Designing a minibinder for a Methanospirillum protein adenylyltransferase

Target, protein adenylyltransferase from Methanospirillum: MKKKEEVISVLKEKRSDLIQKYHITRIGIFGSVIHDLTGQGSDIDILVDFSDDASLLDHSGLKIYLEKIFGEPVDVVPERAIRAEIRNPILSNVVYI

Starting binder: SNYYVELFRGAFKEFIELLEMGGDEESKYRQFRSGIKLMIAKFKKLNDEEARKEMLNLVREQLSYVRKNFGDSPDEREVYRLLEELERVLQ

Co-folded model of the target and the binder:
């Protein structure tokens, strides 16, 4: 209960700042779906739609920032980068902030 | 380790992972090129000797990876060219 809800609460609090700083149009959290399927990845998985004027520094910076905030590894997954074979499991489990 | 070095290390890692995932390649190359250009601008002004050394080592590792793993498409050549420009700025 606590870990996922705590992450959601923090992301909601910081949402406006994250959107502006990292050129984001949408942000969500999905559980450990990829981790459960592959046995790899972090416990915190963030789905992000970056705007067209973003750079991969925004992606990397967001990952660094969230790992600092949560004190553990975070995967940041761009929505536009999702492969078809894993798209449905990810999207059906997203909690958008 | 310096924040900008770690930022760019992460950006390269994410770029390679995103290319391996398939999908919109034009967007991935554009977003990485933008990141390289921002680092070129940053390190033209940065006087931190340790950060410059760390970044130079990182960029040389990235160039070695690109030489080994990239082909000759226009997008791949432009990434290589920009990384070489960043290497020159750091020297």
């Amino acid at each position: 209960m606590k870990k996922k809800e705590e992450v959601i609460s923090v992301l909601k609090e910081k949402r406006s700042d994250l959107i502006q700083k990292y050129h984001i149009t949408r942000i969500g959290i999905f559980g450990s779906v990829i981790h459960d399927l592959t046995g790899q990845g972090s416990d915190i998985d963030i789905l992000v739609d970056f705007s067209d004027d973003a750079s991969l520094l925004d992606h990397s910076g967001l990952k660094i920032y969230l790992e600092k905030i949560f004190g553990e590894p975070v995967d940041v997954v761009p929505e536009r980068a999702i492969r078809a074979e894993i798209r449905n499991p990810i999207l059906s489990n997203v909690v958008y902030i | 380790s310096n924040y900008y070095v770690e930022l760019f290390r992460g950006a390269f890692k994410e770029f390679i992972e995103l290319l391996e995932m398939g999908g919109d390649e034009e967007s991935k190359y554009r977003q990485f090129r933008s990141g390289i250009k921002l680092m070129i601008a940053k390190f033209k002004k940065l006087n931190d000797e340790e950060a410059r050394k760390e970044m130079l080592n990182l960029v040389r590792e990235q160039l070695s990876y690109v030489r080994k793993n990239f082909g000759d498409s226009p997008d791949e050549r432009e990434v290589y060219r920009l990384l070489e420009e960043l290497e020159r700025v750091l020297q």

All structures and binding effects here come from computation, not measurement.

1. Binder A11 rests against target L56 and L57, its backbone hydrogen-bonded to S60. Would you estimate that A11V strengthens, weakens or preserves binding? Prediction: Weakens it greatly. Valine keeps both leucine contacts but loses the bond, and binder F15 and F32 leave target L56, suggesting too little room for a branched side chain. The starting binder remains the working design, which only a better mutant replaces.

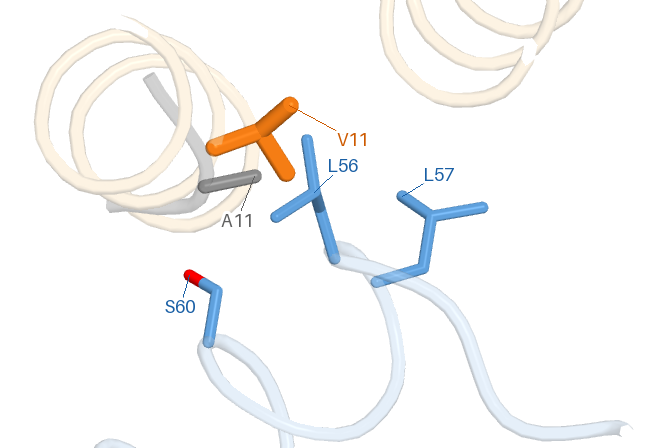
A11V, with the old side chain gray, the new one orange, and target L56, L57 and S60 blue. Only one of the repeated predictions is pictured each time, with dashes for its possible hydrogen bonds; the text follows the consensus of the predictions, so the two can differ.

2. Binder F8 only grazes target L57. How does F8E change binding? Prediction: It erodes binding severely. No reliable bound arrangement emerges, so contacts cannot explain the loss; perhaps the ring supports the binder's own fold.

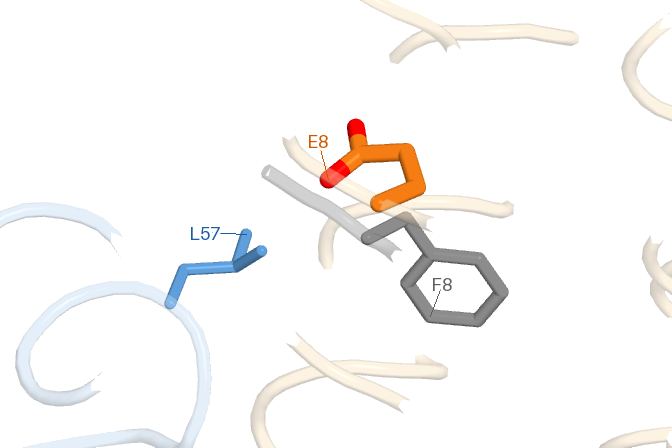
F8E beside target L57.

3. Binder E14 lies against target H59. Is E14A a help, a hindrance or neither? Prediction: A help, and it joins the working design. Alanine also touches H59, so the contacts leave the gain unexplained. It may avoid the cost of partly burying a charge.

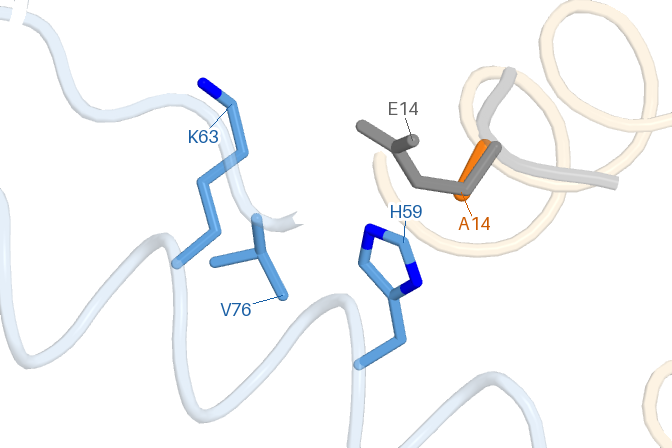
E14A with target H59, K63 and V76.

4. Binder G10 brushes target S60, binder Q31 meets target S55 and L56, and binder F32 also meets L56. Does the G10S, Q31L, F32T mutant outperform the working design? Prediction: No, it falls far short. These positions keep their partners and add others, but binder Y3 loses target I64, and binder A11 loses target L57 and its S60 bond. The first helix may sit differently, though no substitution can be blamed alone.

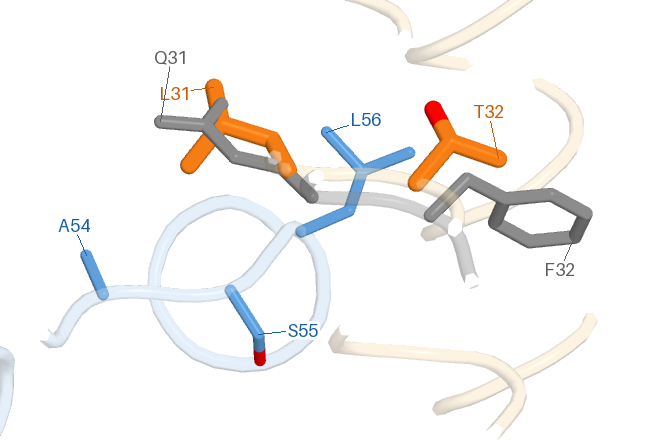
Q31L and F32T with target A54, S55 and L56.

5. Binder S27 has no lasting contact, while binder K28 skims target L56 and binder Q31 meets target S55 and L56. Do S27D, K28T and Q31R together strengthen, weaken or preserve binding? Prediction: They strengthen it, and all are carried forward. D27 forms a salt bridge with target R80, and R31 hydrogen-bonds to the target backbone at F50, S51 and A54. These gains plausibly outweigh repulsion between R31 and R80, but the credit belongs to the set.

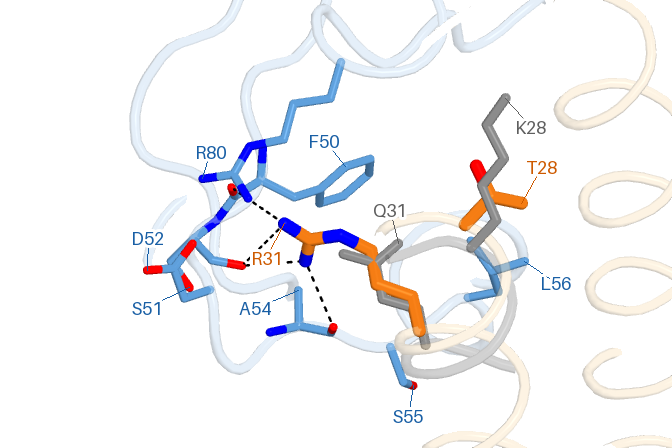
Q31R and K28T with target F50, S51, A54, L56 and R80.

6. Binder G35 lightly touches target S55 and L57. What does G35T do to binding? Prediction: It leaves binding about as is. Threonine hydrogen-bonds to the target's L56 backbone and rests on L57, but contacts lost by binder Y3, L7 and A11 may offset that. Glycine stays.

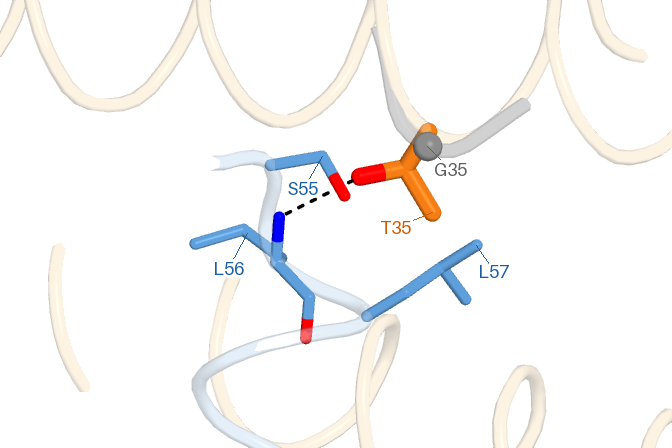
G35T with target S55, L56 and L57.

7. Binder E6 skims target S60 and I64, binder F15 meets target L56, and binder L18 meets target H59, P78 and A81. What is your verdict on E6H, F15R and L18F together? Prediction: A major hindrance. H6 settles on I64, and R15 and F18 retain their partners, but binder A14 loses H59. A charge against L56 or crowding by the new phenylalanine could be responsible.

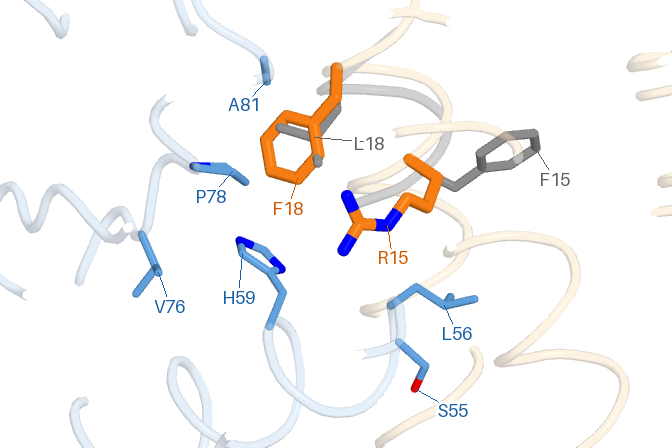
L18F and F15R with target L56, H59, P78 and A81.

8. Binder Y3 leans on target I64. Does Y3Q outperform the working design? Prediction: No, they perform alike. Glutamine makes no lasting contact, while binder A11 regains target L57. The tyrosine contact appears dispensable.

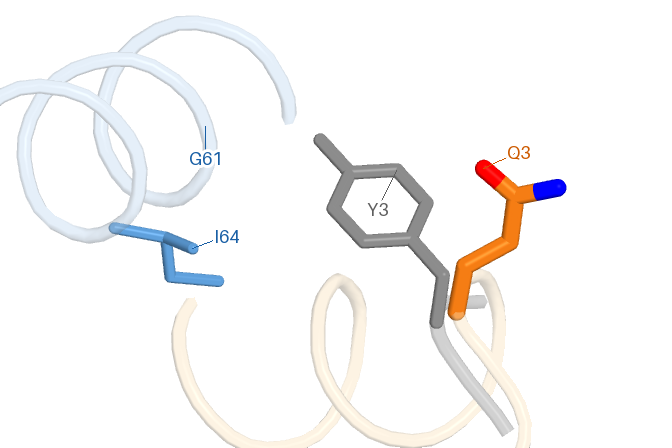
Y3Q with target G61 and I64.

9. Binder E6 just reaches target S60 and I64; binder Y29 and K37 have no stable target partners. Would E6L, Y29H and K37R strengthen, weaken or preserve binding? Prediction: Preserve it. L6 lies against I64, while H29 and R37 remain unengaged. Extra hydrophobic contact here seems to add little.

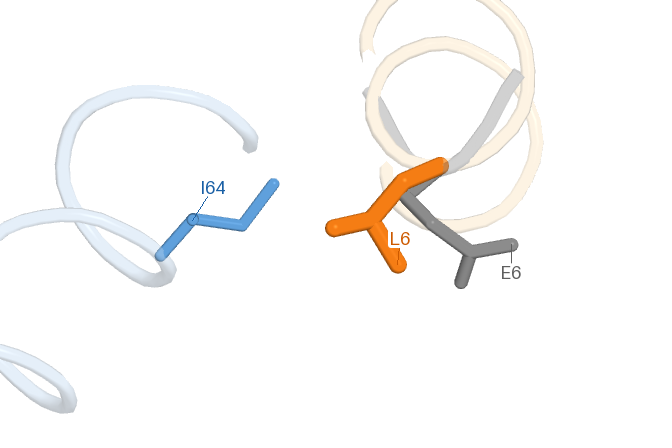
E6L beside target I64.

10. Binder Y3 contacts target I64, whereas binder Y29 and N47 lack regular target contacts. How do Y3I, Y29H and N47D change binding? Prediction: They leave it much the same. None of the new residues engages the target, and target L57 trades binder L7 for A11. Position 3 again looks tolerant.

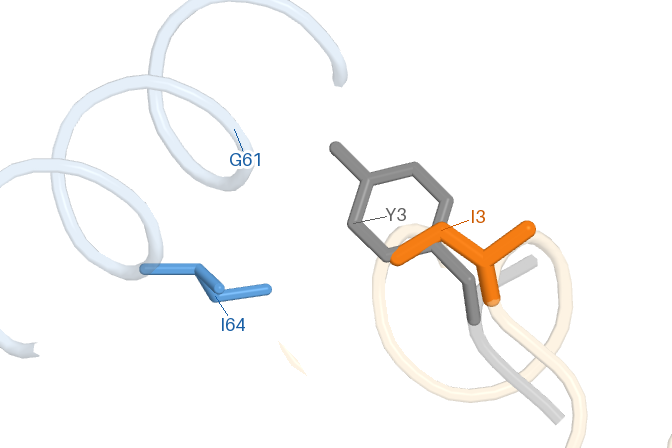
Y3I with target G61 and I64.

11. Binder R31 hydrogen-bonds to the target backbone at F50, S51 and A54. Is R31W a help, a hindrance or neither? Prediction: A hindrance. Tryptophan lies against target F50, S55, L56 and P78 and keeps the backbone link to L56, but the side-chain bonds vanish. Binder L18, M21 and G23 also lose contacts. Exposed backbone probably suits a flexible hydrogen-bond donor better than a bulky ring.

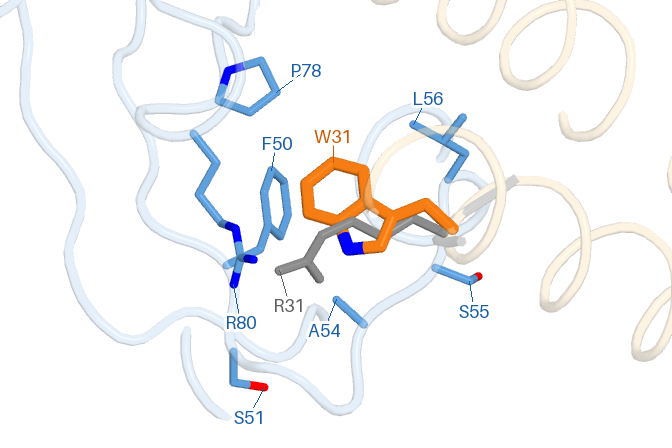
R31W with target F50, S51, A54, L56 and P78.

12. Binder G35 sits just within reach of target S55 and L57. Does G35Y outperform the working design? Prediction: No, it underperforms badly. The mutant cannot be placed reliably on the target. With threonine tolerated here, a reasonable guess is that tyrosine is too large.

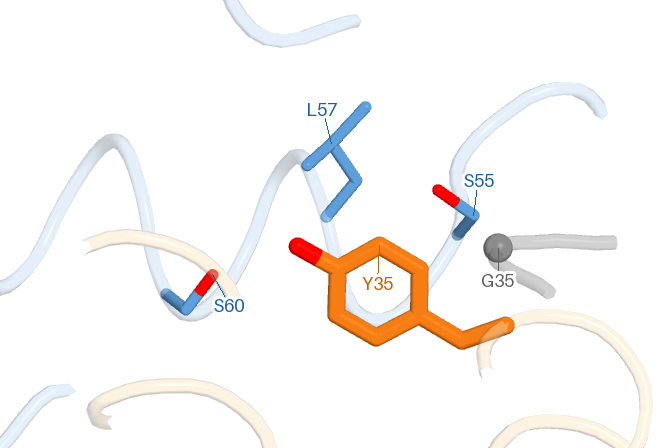
G35Y with target S55, L57 and S60.

13. Binder M21 touches target A81 and I82, binder R31 bonds to target F50, S51 and A54, and binder M39 touches target L57. Do M21Q, R31K and M39A strengthen, weaken or preserve binding? Prediction: They roughly preserve it. Q21 only brushes the target and A39 disengages, but K31 retains the S51 bond. Lysine may stand in for arginine, helped by added contacts from binder A11 and S34.

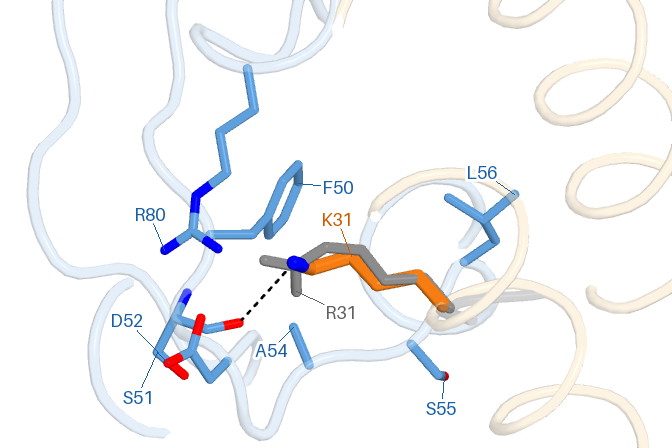
R31K with target S51, A54, S55, L56 and R80.

14. Binder Y3 meets target I64, binder L7 meets target L57 and S60, and binder A14 meets target H59. How do Y3R, L7P and A14M affect binding? Prediction: They erode it sharply. R3 disengages and P7 keeps only its backbone bond to S60. M14 adds target S60 and K63, yet contacts with target R80, A81 and I82 are lost. Proline may distort the helix, though its effect is not isolated.

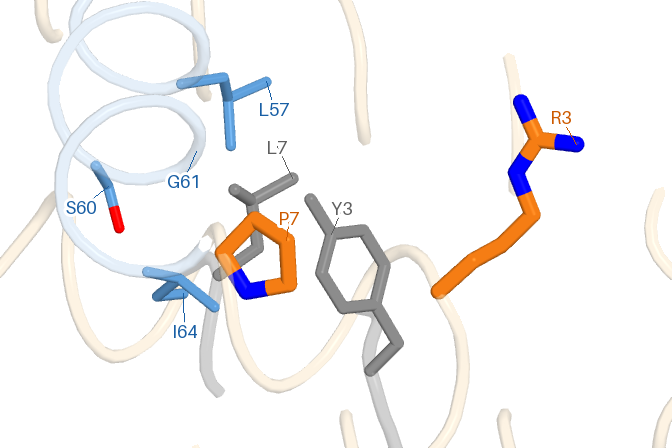
L7P and Y3R with target L57, S60, G61 and I64.

15. Binder G10 has only a glancing contact with target S60. Does G10Y help, hinder or do neither? Prediction: Neither, really. Tyrosine reaches target K63 and I64, while binder A11 loses its bond to S60. There seems to be room for a ring, but no net reward.

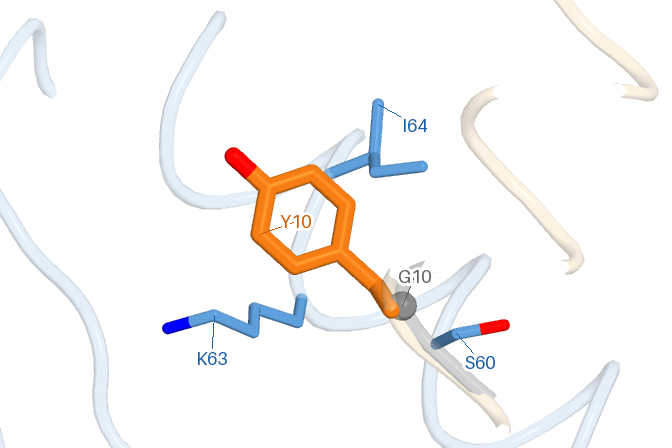
G10Y with target S60, K63 and I64.

16. Binder M39 rests on target L57. Does M39K outperform the working design? Prediction: No, they are about level. Lysine keeps the L57 contact, and binder A11 regains its own. Lysine's hydrocarbon stem probably substitutes for methionine while its charge stays in water.

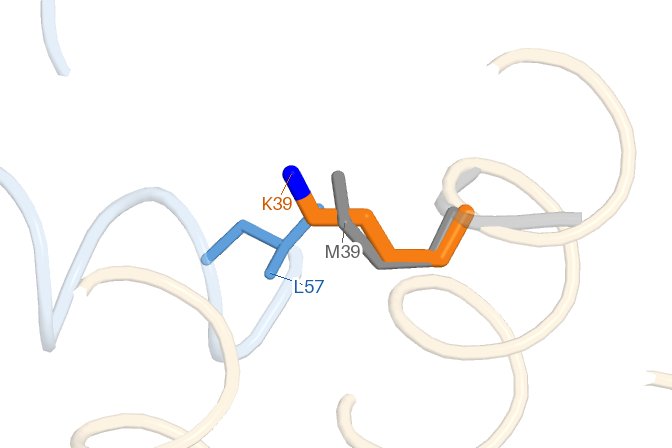
M39K beside target L57.

17. Binder F12 has no regular target partner, binder M21 meets target A81 and I82, and binder F32 meets target L56. Would F12L, M21G and F32I strengthen, weaken or preserve binding? Prediction: Weaken it. The binder docks differently, with L12 and G21 unengaged and I32 on target L57. Smaller side chains may remove support for the original fit, but their separate effects are unknown.

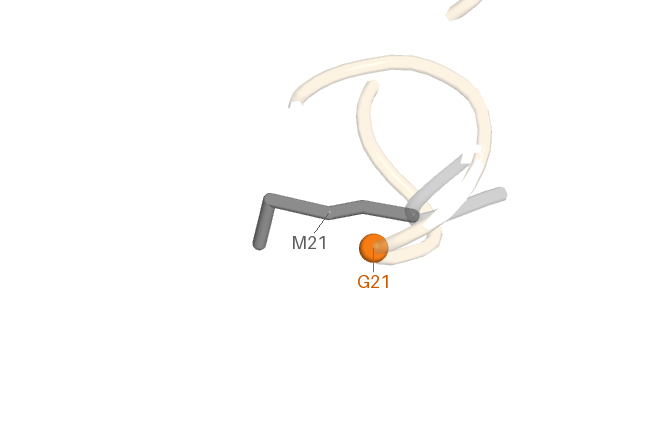
M21G, with the old binder overlaid on the new pose and no target residue near enough to draw.

18. Binder Y3 touches target I64; binder E20 and D75 make no persistent target contact. How do Y3F, E20K and D75E change binding? Prediction: They leave it essentially as is. None of the new residues holds a contact, and binder A11 picks up target L57. These positions appear peripheral.

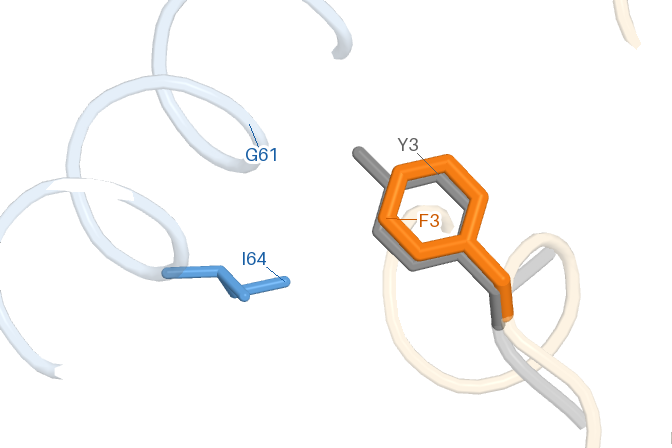
Y3F with target G61 and I64.

19. Binder S34 grazes target S55. What is your verdict on S34R: help, hindrance or neither? Prediction: Neither. Arginine lies against target D53 and S55 and hydrogen-bonds to the D53 backbone. Immobilizing a long, hydrated side chain may cost as much as these contacts return.

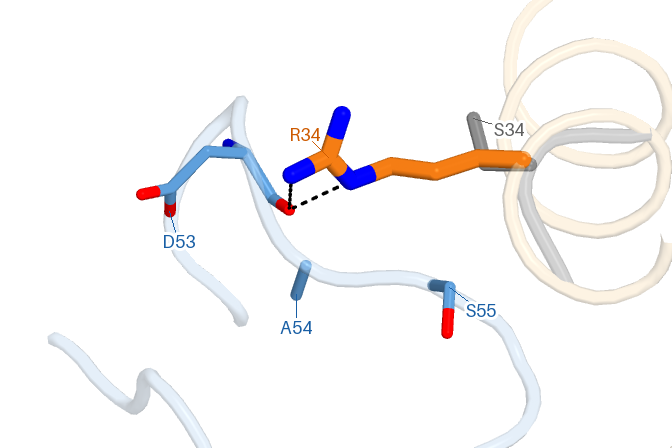
S34R with target D53, A54 and S55.

The best design overall is mutant 5, which carries E14A, S27D, K28T and Q31R. It is predicted to bind far better than the starting binder, with a confidently modelled interface.

Final binder: SNYYVELFRGAFKAFIELLEMGGDEEDTYRRFRSGIKLMIAKFKKLNDEEARKEMLNLVREQLSYVRKNFGDSPDEREVYRLLEELERVLQ

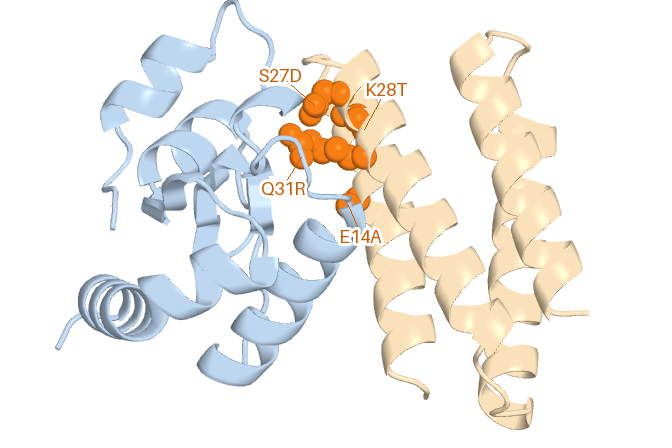
The final complex, with the target pale blue, the binder pale orange, and side chains that differ from the start as orange spheres.

What does this target want from a binder? The predictions favor hydrophobic cover for target L56 and L57, supplied by binder L7, A11, F15, F32 and L38, with binder L18 and M21 extending the contact toward target P78, A81 and I82. They favor alanine at binder positions 11 and 14. For the target's exposed backbone around S51, they prefer a long, flexible donor at binder position 31, arginine or possibly lysine, accompanied by binder D27 facing target R80. Binder G23, D24 and R30 add hydrogen bonds to the backbone of the target's loops.

Binder positions 3, 10, 34 and 39 tolerate change without predicted gain. The predictions argue against valine at binder position 11, glutamate at 8, and large rings at 31 or 35. Proline at 7, arginine at 15 and smaller residues at 32 are also suspect, though each appears only alongside other substitutions.